# Shaping a minibinder for an IDEAL domain-containing protein

A phenylalanine in a loop of the target, an IDEAL domain-containing protein from Bacillaceae, sits surrounded by side chains of an 88-residue helical minibinder. The rest of the site spans neighbouring strands and a helical region that mixes charged and nonpolar groups.

Target sequence: MLNIKMLKPYYVKEDKRFIRVVLAYQYFSLFIDNELYQFVPMESREIIIDRQRKRVHNVFDIFVFQRGKNIVYVSVADLLQLPDFLQHLHSIVAPYYEKEEVELTKPEENETNEVILELEKNNLRRLIDQAIDSEDRDTFRVLTTTWNRMYS

Starting binder: SEEERKEYEEMKEELEKALKLLKENGETLTPDMVYELFKKIRNPEARKKIFKMYDIAATKDPEERKRKVEFLIKVLEKIIEVLKKELS

Folding the sequences together gives this model.
Amino acid sequence: MLNIKMLKPYYVKEDKRFIRVVLAYQYFSLFIDNELYQFVPMESREIIIDRQRKRVHNVFDIFVFQRGKNIVYVSVADLLQLPDFLQHLHSIVAPYYEKEEVELTKPEENETNEVILELEKNNLRRLIDQAIDSEDRDTFRVLTTTWNRMYS
Amino acid sequence: SEEERKEYEEMKEELEKALKLLKENGETLTPDMVYELFKKIRNPEARKKIFKMYDIAATKDPEERKRKVEFLIKVLEKIIEVLKKELS
């Protein structure tokens, strides 16, 4: 039986389509069968809301929770079945729905660097997909070698 | 919707291919094997879920590779479980 112990955002980033609630181990924990488990950002670390559809986008993402040697894999879909998760999530995202349009988000300096790094990572992923779709094995190898050097 | 159901079926089938490769060849996975798998994976969300296979194939330390394989197997098994529930 799952219950939310704590769910608070580390920070929220947003654009025209998505509201992304970024999570950290200090602010996300569950009771699983009355035992306290702590979020570990080993896999997914965001809850992504689609503004247009007004629902969670990344339903099949997996959050990892740990208690000592015990590791539990909890999907976003699993969390969406919990009334207390929905209440917490609504409280976090409600202020961001009140905006009619997301202008250029002007994050603080550290957040700006994080955005640039994330855009670079997403662009590299796109180029790798492009190389696969065009059956360009040589480009694929160069790009995945770069990926492993920079992000592994 | 019917389009969502088709997408979930495709994603499940594609993740099952990735899971099979990891279980059978995870500890000997090469970049070429990952490349050949990805040519068969057309669903963008499925590609995102298995993206770590590039890192697994490049991991030289056998114990570290084994840990990464076991972890990704567990993640994929959970995602497939969720997809099956959504499709039922």
């Amino acid at each position: 039986m799952l219950n939310i112990k704590m769910l608070k955002p580390y920070y929220v980033k947003e654009d025209k389509r998505f509201i992304r609630v970024v999570l950290a181990y200090q602010y996300f924990s569950l009771f699983i069968d009355n035992e306290l488990y702590q979020f570990v950002p080993m896999e997914s670390r965001e809850i992504i809301i689609d503004r247009q559809r007004k629902r969670v986008h990344n339903v099949f993402d997996i959050f990892v929770f740990q208690r000592g040697k015990n590791i539990v894999y909890v999907s976003v879909a699993d969390l969406l079945q919990l009334p207390d998760f929905l209440q917490h999530l609504h409280s976090i995202v409600a202020p961001y729905y009140e905006k009619e349009e997301v202008e250029l988000t002007k994050p603080e300096e550290n957040e700006t660097n994080e955005v640039i790094l994330e855009l670079e990572k997403n662009n590299l992923r796109r180029l790798i997909d492009q190389a696969i779709d065009s059956e360009d094995r040589d480009t694929f190898r160069v790009l995945t070698t770069t990926w492993n050097r920079m992000y592994s | 919707s019917e389009e969502e159901r088709k997408e979930y079926e495709e994603m499940k089938e594609e993740l099952e291919k990735a899971l099979k490769l990891l279980k059978e060849n995870g500890e000997t996975l090469t970049p070429d094997m990952v490349y050949e798998l990805f040519k068969k994976i057309r669903n963008p969300e499925a590609r995102k879920k298995i993206f770590k296979m590039y890192d697994i194939a490049a991991t030289k330390d056998p114990e570290e590779r084994k840990r990464k394989v076991e972890f990704l197997i567990k993640v994929l098994e959970k995602i497939i479980e969720v997809l099956k529930k959504e499709l039922s």

All structures and outcomes here are computed rather than measured, and real binding may differ. Each step makes one or more swaps in the working design, the best binder so far.

## Step 1: Y35F and Y54V

Binder Tyr35, in helix 2, rests on target Arg137 and Phe140. Tyr54, in helix 3, meets target Ile128, Phe140 and Thr144, with a backbone hydrogen bond to Asn148.

Computed binding goes up, and both swaps are kept. Phe35 adds target Glu135 and Asp136 to its contacts, while Val54 retains Thr144 and Asn148. Smaller nonpolar groups may fit better here, though neither swap can be credited alone.

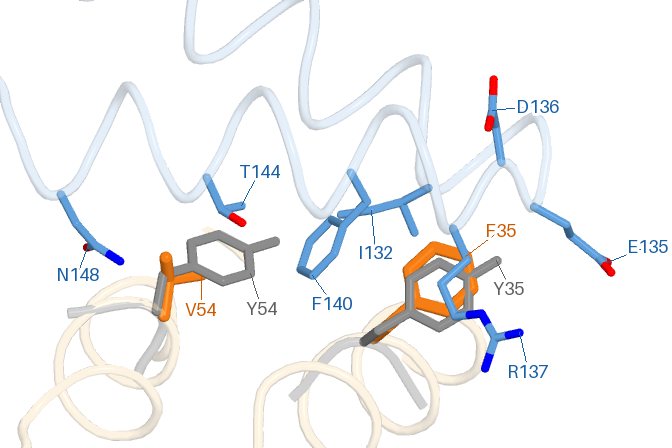
Y35F and Y54V near target Arg137, Phe140 and Thr144, with old side chains gray, new ones orange and target residues blue. Here and below, any dashes link polar atoms that lie close in one sampled model; the text goes by what most predictions agree on, which may be fewer bonds.

## Step 2: R47M and D55L

In binder helix 3, Arg47 forms salt bridges with target Asp129 and Asp133 and leans on Ile132. Binder Asp55 touches target Ser152.

The modelled interaction gets much weaker, and the pair is dropped. Met47 only grazes target Arg125 and Asp129, Leu55 meets Trp147 and Asn148, and binder Val54 loses its hydrogen bond. Leaving the aspartates unpaired is a likely cost.

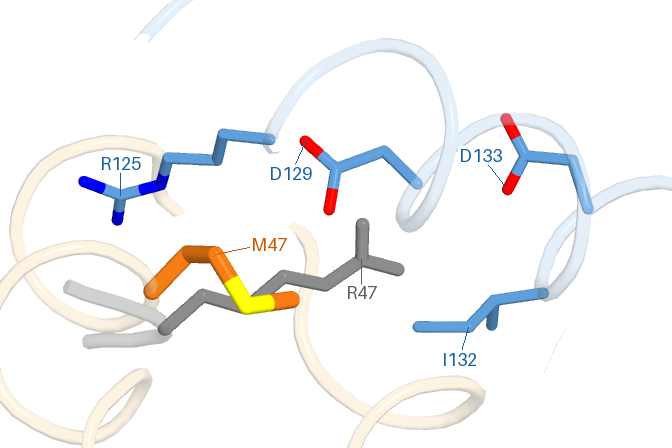
R47M beside target Asp129, Ile132 and Asp133.

## Step 3: F51Y and V75I

Binder Phe51 lies against target Arg125, Ile128 and Trp147. Val75, in helix 4, contacts target Glu43, Ile62 and Tyr73.

The variant scores below the working design and is set aside. Both positions keep their partners, and Tyr51 even hydrogen-bonds to the Arg125 backbone, so the contacts do not explain the decline.

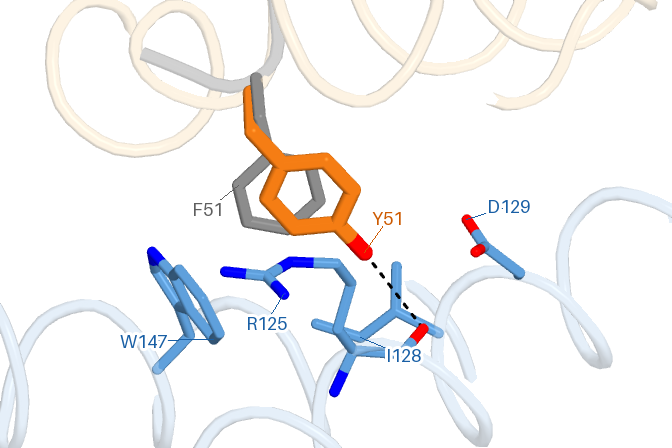
F51Y among target Arg125, Ile128 and Trp147.

## Step 4: K48D

Lys48, in binder helix 3, lies against target Arg125.

This swap is predicted to be beneficial and is carried forward. Asp48 forms a salt bridge with Arg125, and binder Glu36 gains one with target Arg137. Removing a positive charge from beside the arginine may matter more than the new pairing itself.

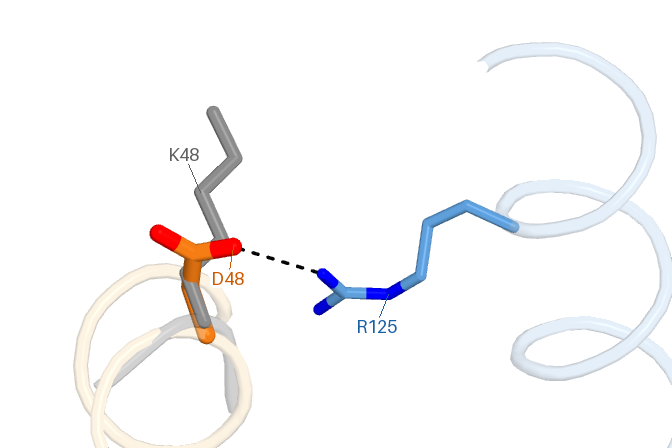
K48D next to target Arg125.

## Step 5: D55E, L72R and E86M

Binder Asp55 touches target Ser152. In helix 4, Leu72 has no lasting partner and Glu86 rests on Phe60, the target's loop phenylalanine.

The modelled interaction gets stronger, so all three join the working design. Glu55 hydrogen-bonds to target Trp147, Arg72 pairs with target Glu43 in place of binder Lys52, and Met86 offers Phe60 a nonpolar neighbour. Any of these could contribute.

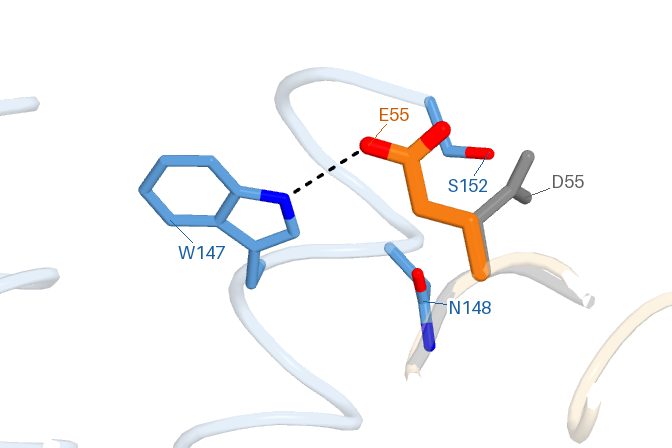
D55E with target Trp147, Asn148 and Ser152.

## Step 6: F38L, A58G and K74G

Binder Phe38, in helix 2, covers target Ile132 and Phe140. Binder Ala58 and Lys74 touch target Asn148 and Tyr73, respectively.

Computed binding hardly moves, and the working design stands. Leu38 keeps the same partners, the glycines retain only faint contact, and binder Lys39 gains a salt bridge with target Glu135. The trimmed side chains may matter little, or the effects may cancel.

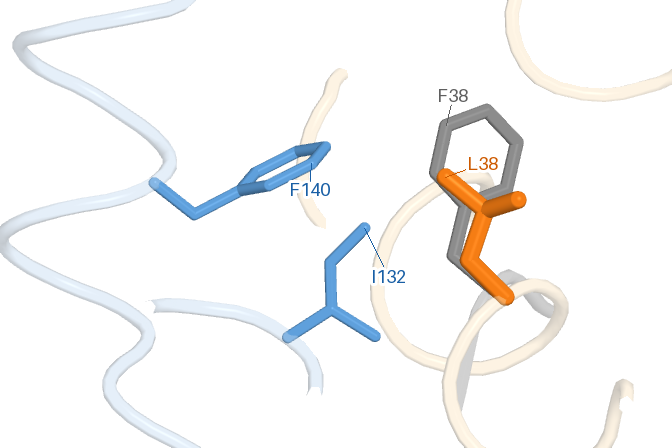
F38L against target Ile132 and Phe140.

## Step 7: K74Y

Lys74, in binder helix 4, lies along Tyr73 on a target strand.

Computed binding goes down, so lysine stays. Tyr74 still meets Tyr73, while binder Phe71 loses target Glu43 and binder Met86 gains target Val59. The bulky ring may disturb nearby packing, but the contacts give no clear cause.

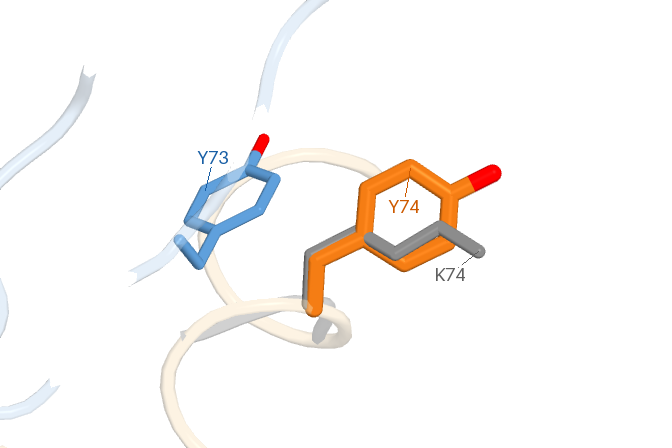
K74Y beside target Tyr73.

## Step 8: F35M, R47D and V54Q

Binder Phe35 spans target Glu135 through Arg137 and Phe140, while Arg47 pairs with target Asp129 and Asp133. Binder Val54 sits on target Phe140 and Thr144.

The combination is predicted to be strongly deleterious and is discarded. The binder cannot be placed reliably, so its new contacts are unknown. Repulsion between Asp47 and the target aspartates is a plausible contributor.

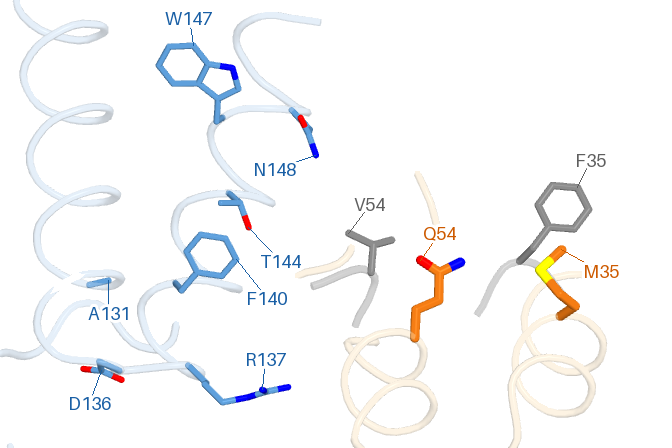
F35M and V54Q with target Arg137, Phe140 and Thr144.

## Step 9: M11F

Met11, in binder helix 1, is part of the cluster around target Phe60.

The swap is predicted to be neutral and is not kept. Phe11 holds the same contact, suggesting that either nonpolar group serves, although binder Glu4 loses its salt bridge with target Arg55.

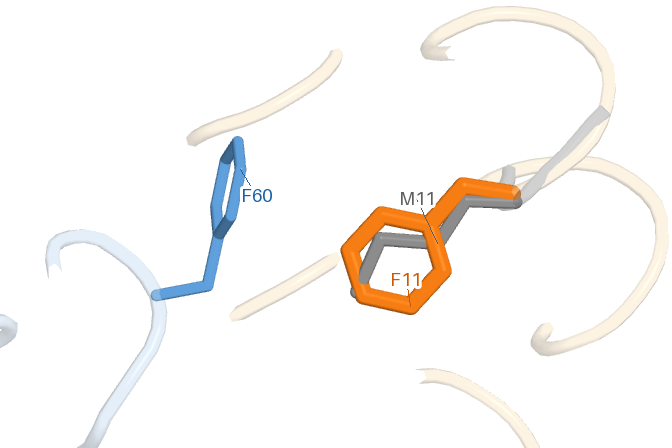
M11F next to target Phe60.

## Step 10: V54I

Binder Val54 contacts target Phe140 and Thr144, and its backbone bonds to Asn148.

The variant scores about level with the working design, which keeps valine. Ile54 preserves those contacts, while binder Glu55 loses its hydrogen bond and Ala58 its packing. The extra carbon appears tolerated without adding anything.

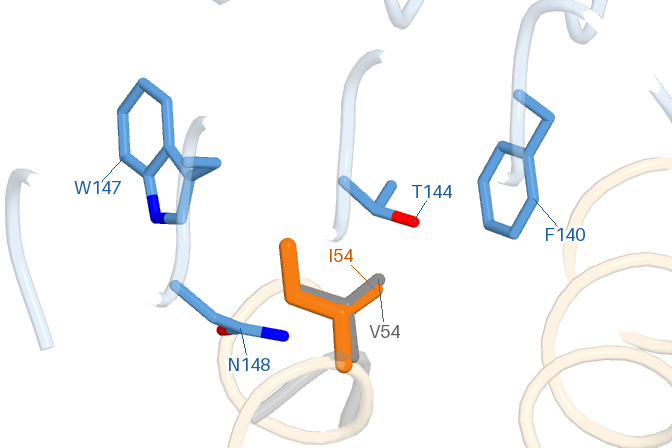
V54I near target Phe140, Thr144 and Asn148.

## Step 11: F38K

The ring of binder Phe38 lies over target Ile132 and Phe140.

The modelled interaction is essentially unchanged, and Phe38 remains. Lys38 pairs with target Asp129 and touches Ile132, both of which binder Arg47 gives up. One positive side chain seems to stand in for another.

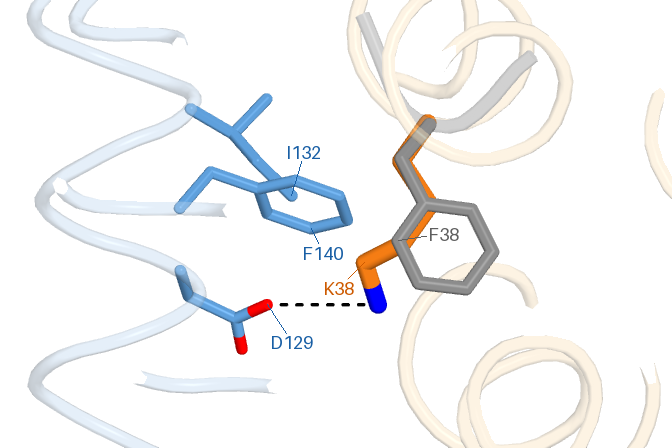
F38K with target Asp129, Ile132 and Phe140.

## Step 12: E4I, R42V and E55Y

Binder Glu4 pairs with target Arg55, while Arg42, in a binder loop, has no regular partner. Binder Glu55 bonds to target Trp147 and touches Ser152.

Computed binding holds steady, and none is adopted. Ile4 and Val42 make no persistent contact, and Tyr55 rests on target Asn148 and Ser152. Binder Lys52 regains target Glu43, perhaps offsetting the lost polar contacts.

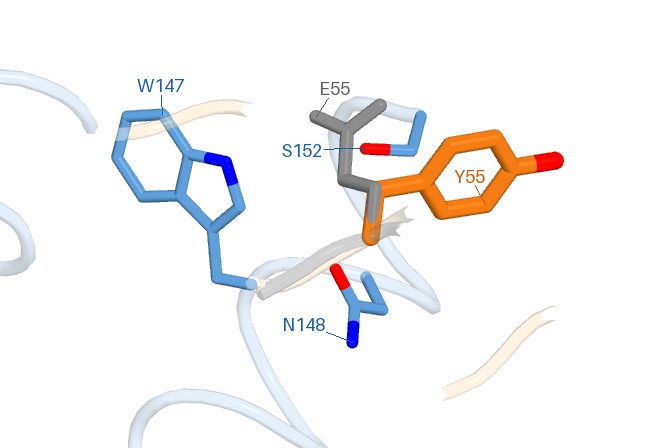
E55Y beside target Trp147, Asn148 and Ser152.

## Step 13: K39F

Lys39, in binder helix 2, touches target Glu135 and sits near the like charge of Arg137.

The predicted effect is neutral, leaving the working design as it is. Phe39 still meets Glu135, but binder Phe38 slips off target Phe140, which may cancel any relief from repulsion.

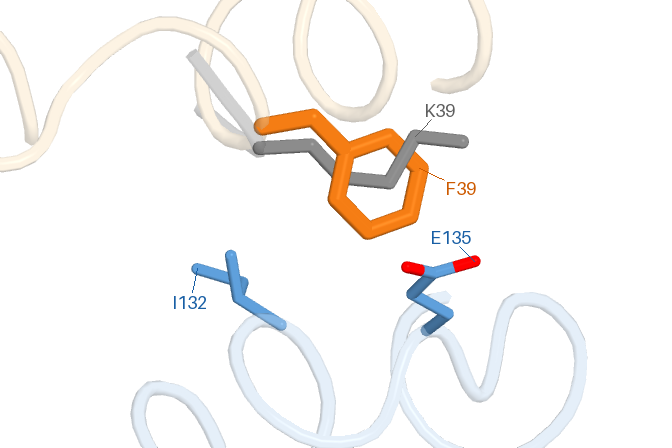
K39F near target Ile132 and Glu135.

## Step 14: R72Y, K78A and L83M

Along binder helix 4, Arg72 pairs with target Glu43, and Leu83 touches target Phe60. Binder Lys78 lies across target Ile62 and Tyr73 and forms a salt bridge with target Asp78.

This variant scores far below the working design and is dropped. Tyr72 merely brushes Glu43, Ala78 keeps only Ile62, and Met83 stays on Phe60. The lost salt bridges are likely causes, though the swaps cannot be separated.

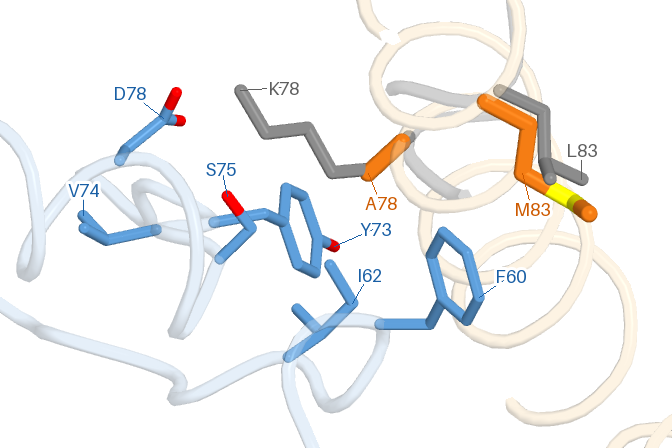
K78A and L83M with target Phe60, Ile62, Tyr73 and Asp78.

## Step 15: F38M and D48I

Binder Phe38 contacts target Ile132 and Phe140, and binder Asp48 pairs with target Arg125.

Little changes in computed binding, and neither swap is retained. Met38 keeps the ring's partners, while Ile48 scarcely reaches Arg125. This supports the idea that step 4 helps mainly by removing lysine.

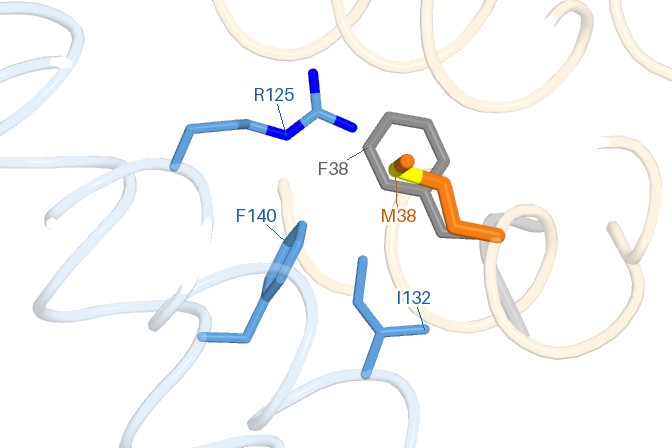
F38M among target Arg125, Ile132 and Phe140.

## Step 16: F35L

Binder Phe35 lies along target Glu135, Asp136, Arg137 and Phe140.

Leucine scores about the same, so phenylalanine stays. Leu35 keeps Arg137 and Phe140 and trades the acidic loop residues for target Ile132. An aromatic ring seems unnecessary here.

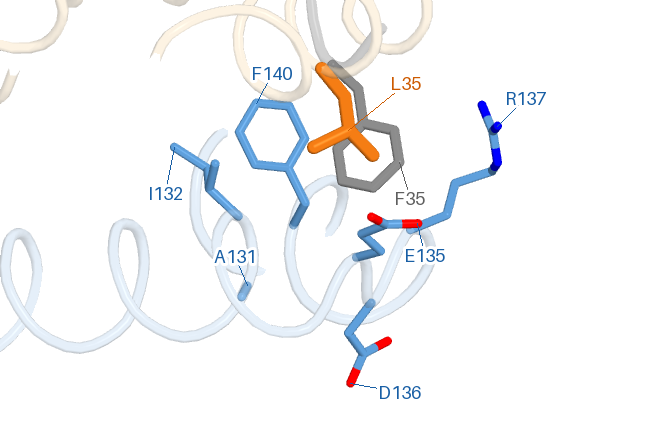
F35L near target Ile132, Arg137 and Phe140.

## Step 17: R47I, K49I and V82R

Binder Arg47 bridges target Asp129 and Asp133. Binder Lys49 pairs with target Asp61 and, like binder Val82, touches target Phe60.

Computed binding goes down sharply, and the set is rejected. Ile47 only skims target Arg125, and Ile49 has no stable contact. Arg82 keeps Phe60 and adds target Ala77 and a salt bridge to Asp78, apparently too little to replace the lost charge pairs.

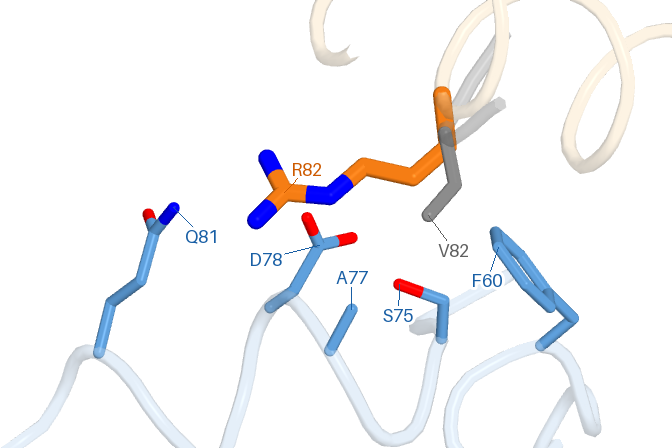
V82R with target Phe60, Ala77 and Asp78.

## Step 18: R47M and L83K

Binder Arg47 engages target Asp129, Ile132 and Asp133, while binder Leu83 sits against target Phe60.

The modelled interaction gets far weaker, and both swaps are discarded. Met47 makes only glancing contacts. Lys83 still meets Phe60, but binder Met11 and Lys49 come away from it. The missing arginine probably matters, as in step 2, and a charge in the nonpolar cluster may add to the cost.

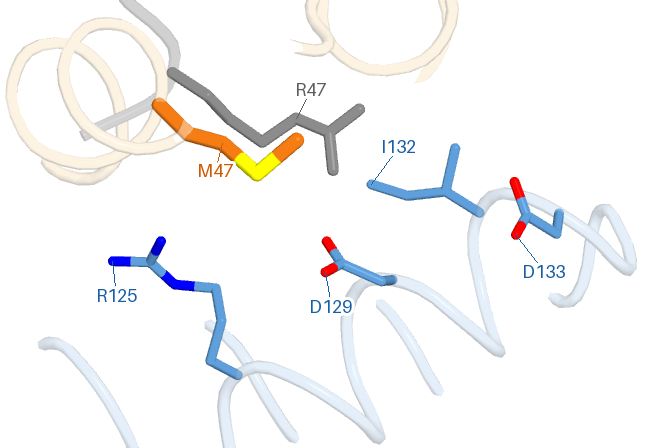
R47M near target Arg125, Asp129 and Asp133.

## The resulting design

The best design is the one from step 5, carrying Y35F, K48D, Y54V, D55E, L72R and E86M. It scores far above the starting binder, and its interface is predicted with confidence.

Final binder: SEEERKEYEEMKEELEKALKLLKENGETLTPDMVFELFKKIRNPEARDKIFKMVEIAATKDPEERKRKVEFRIKVLEKIIEVLKKMLS

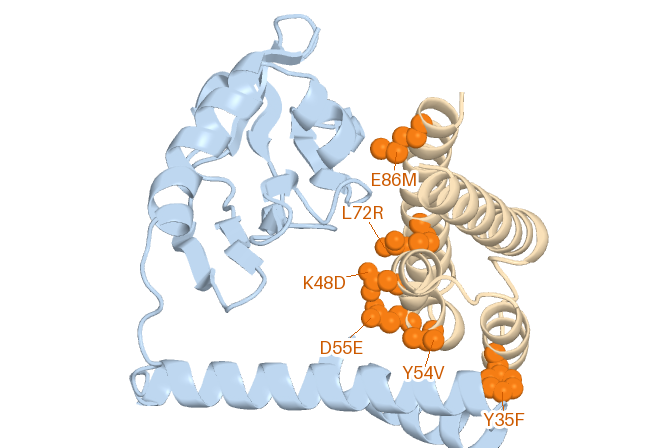
The final complex, with the target pale blue, the binder pale orange and side chains that differ from the start as orange spheres.

## What this target wants from a binder

The predictions favor a positive charge facing target Asp129 and Asp133, supplied by binder Arg47. Every variant replacing it fares far worse, although each carries other swaps too. With the same caution, they favor binder Lys49, Arg72 and Lys78 opposite target Asp61, Glu43 and Asp78.

The preferred packing is largely nonpolar. Binder positions 8, 11, 79, 82, 83 and 86 enclose target Phe60, binder Phe71 and Val75 cover the strands, and binder Phe51 meets target Ile128 and Trp147. Near target Phe140, position 35 accepts phenylalanine or leucine, and position 54 valine or isoleucine. Binder positions 38 and 39 are more permissive.

The predictions argue against lysine at binder position 48, tyrosine at 74, and F51Y combined with V75I. Above all, they disfavor leaving the target's acidic side chains without their positive partners.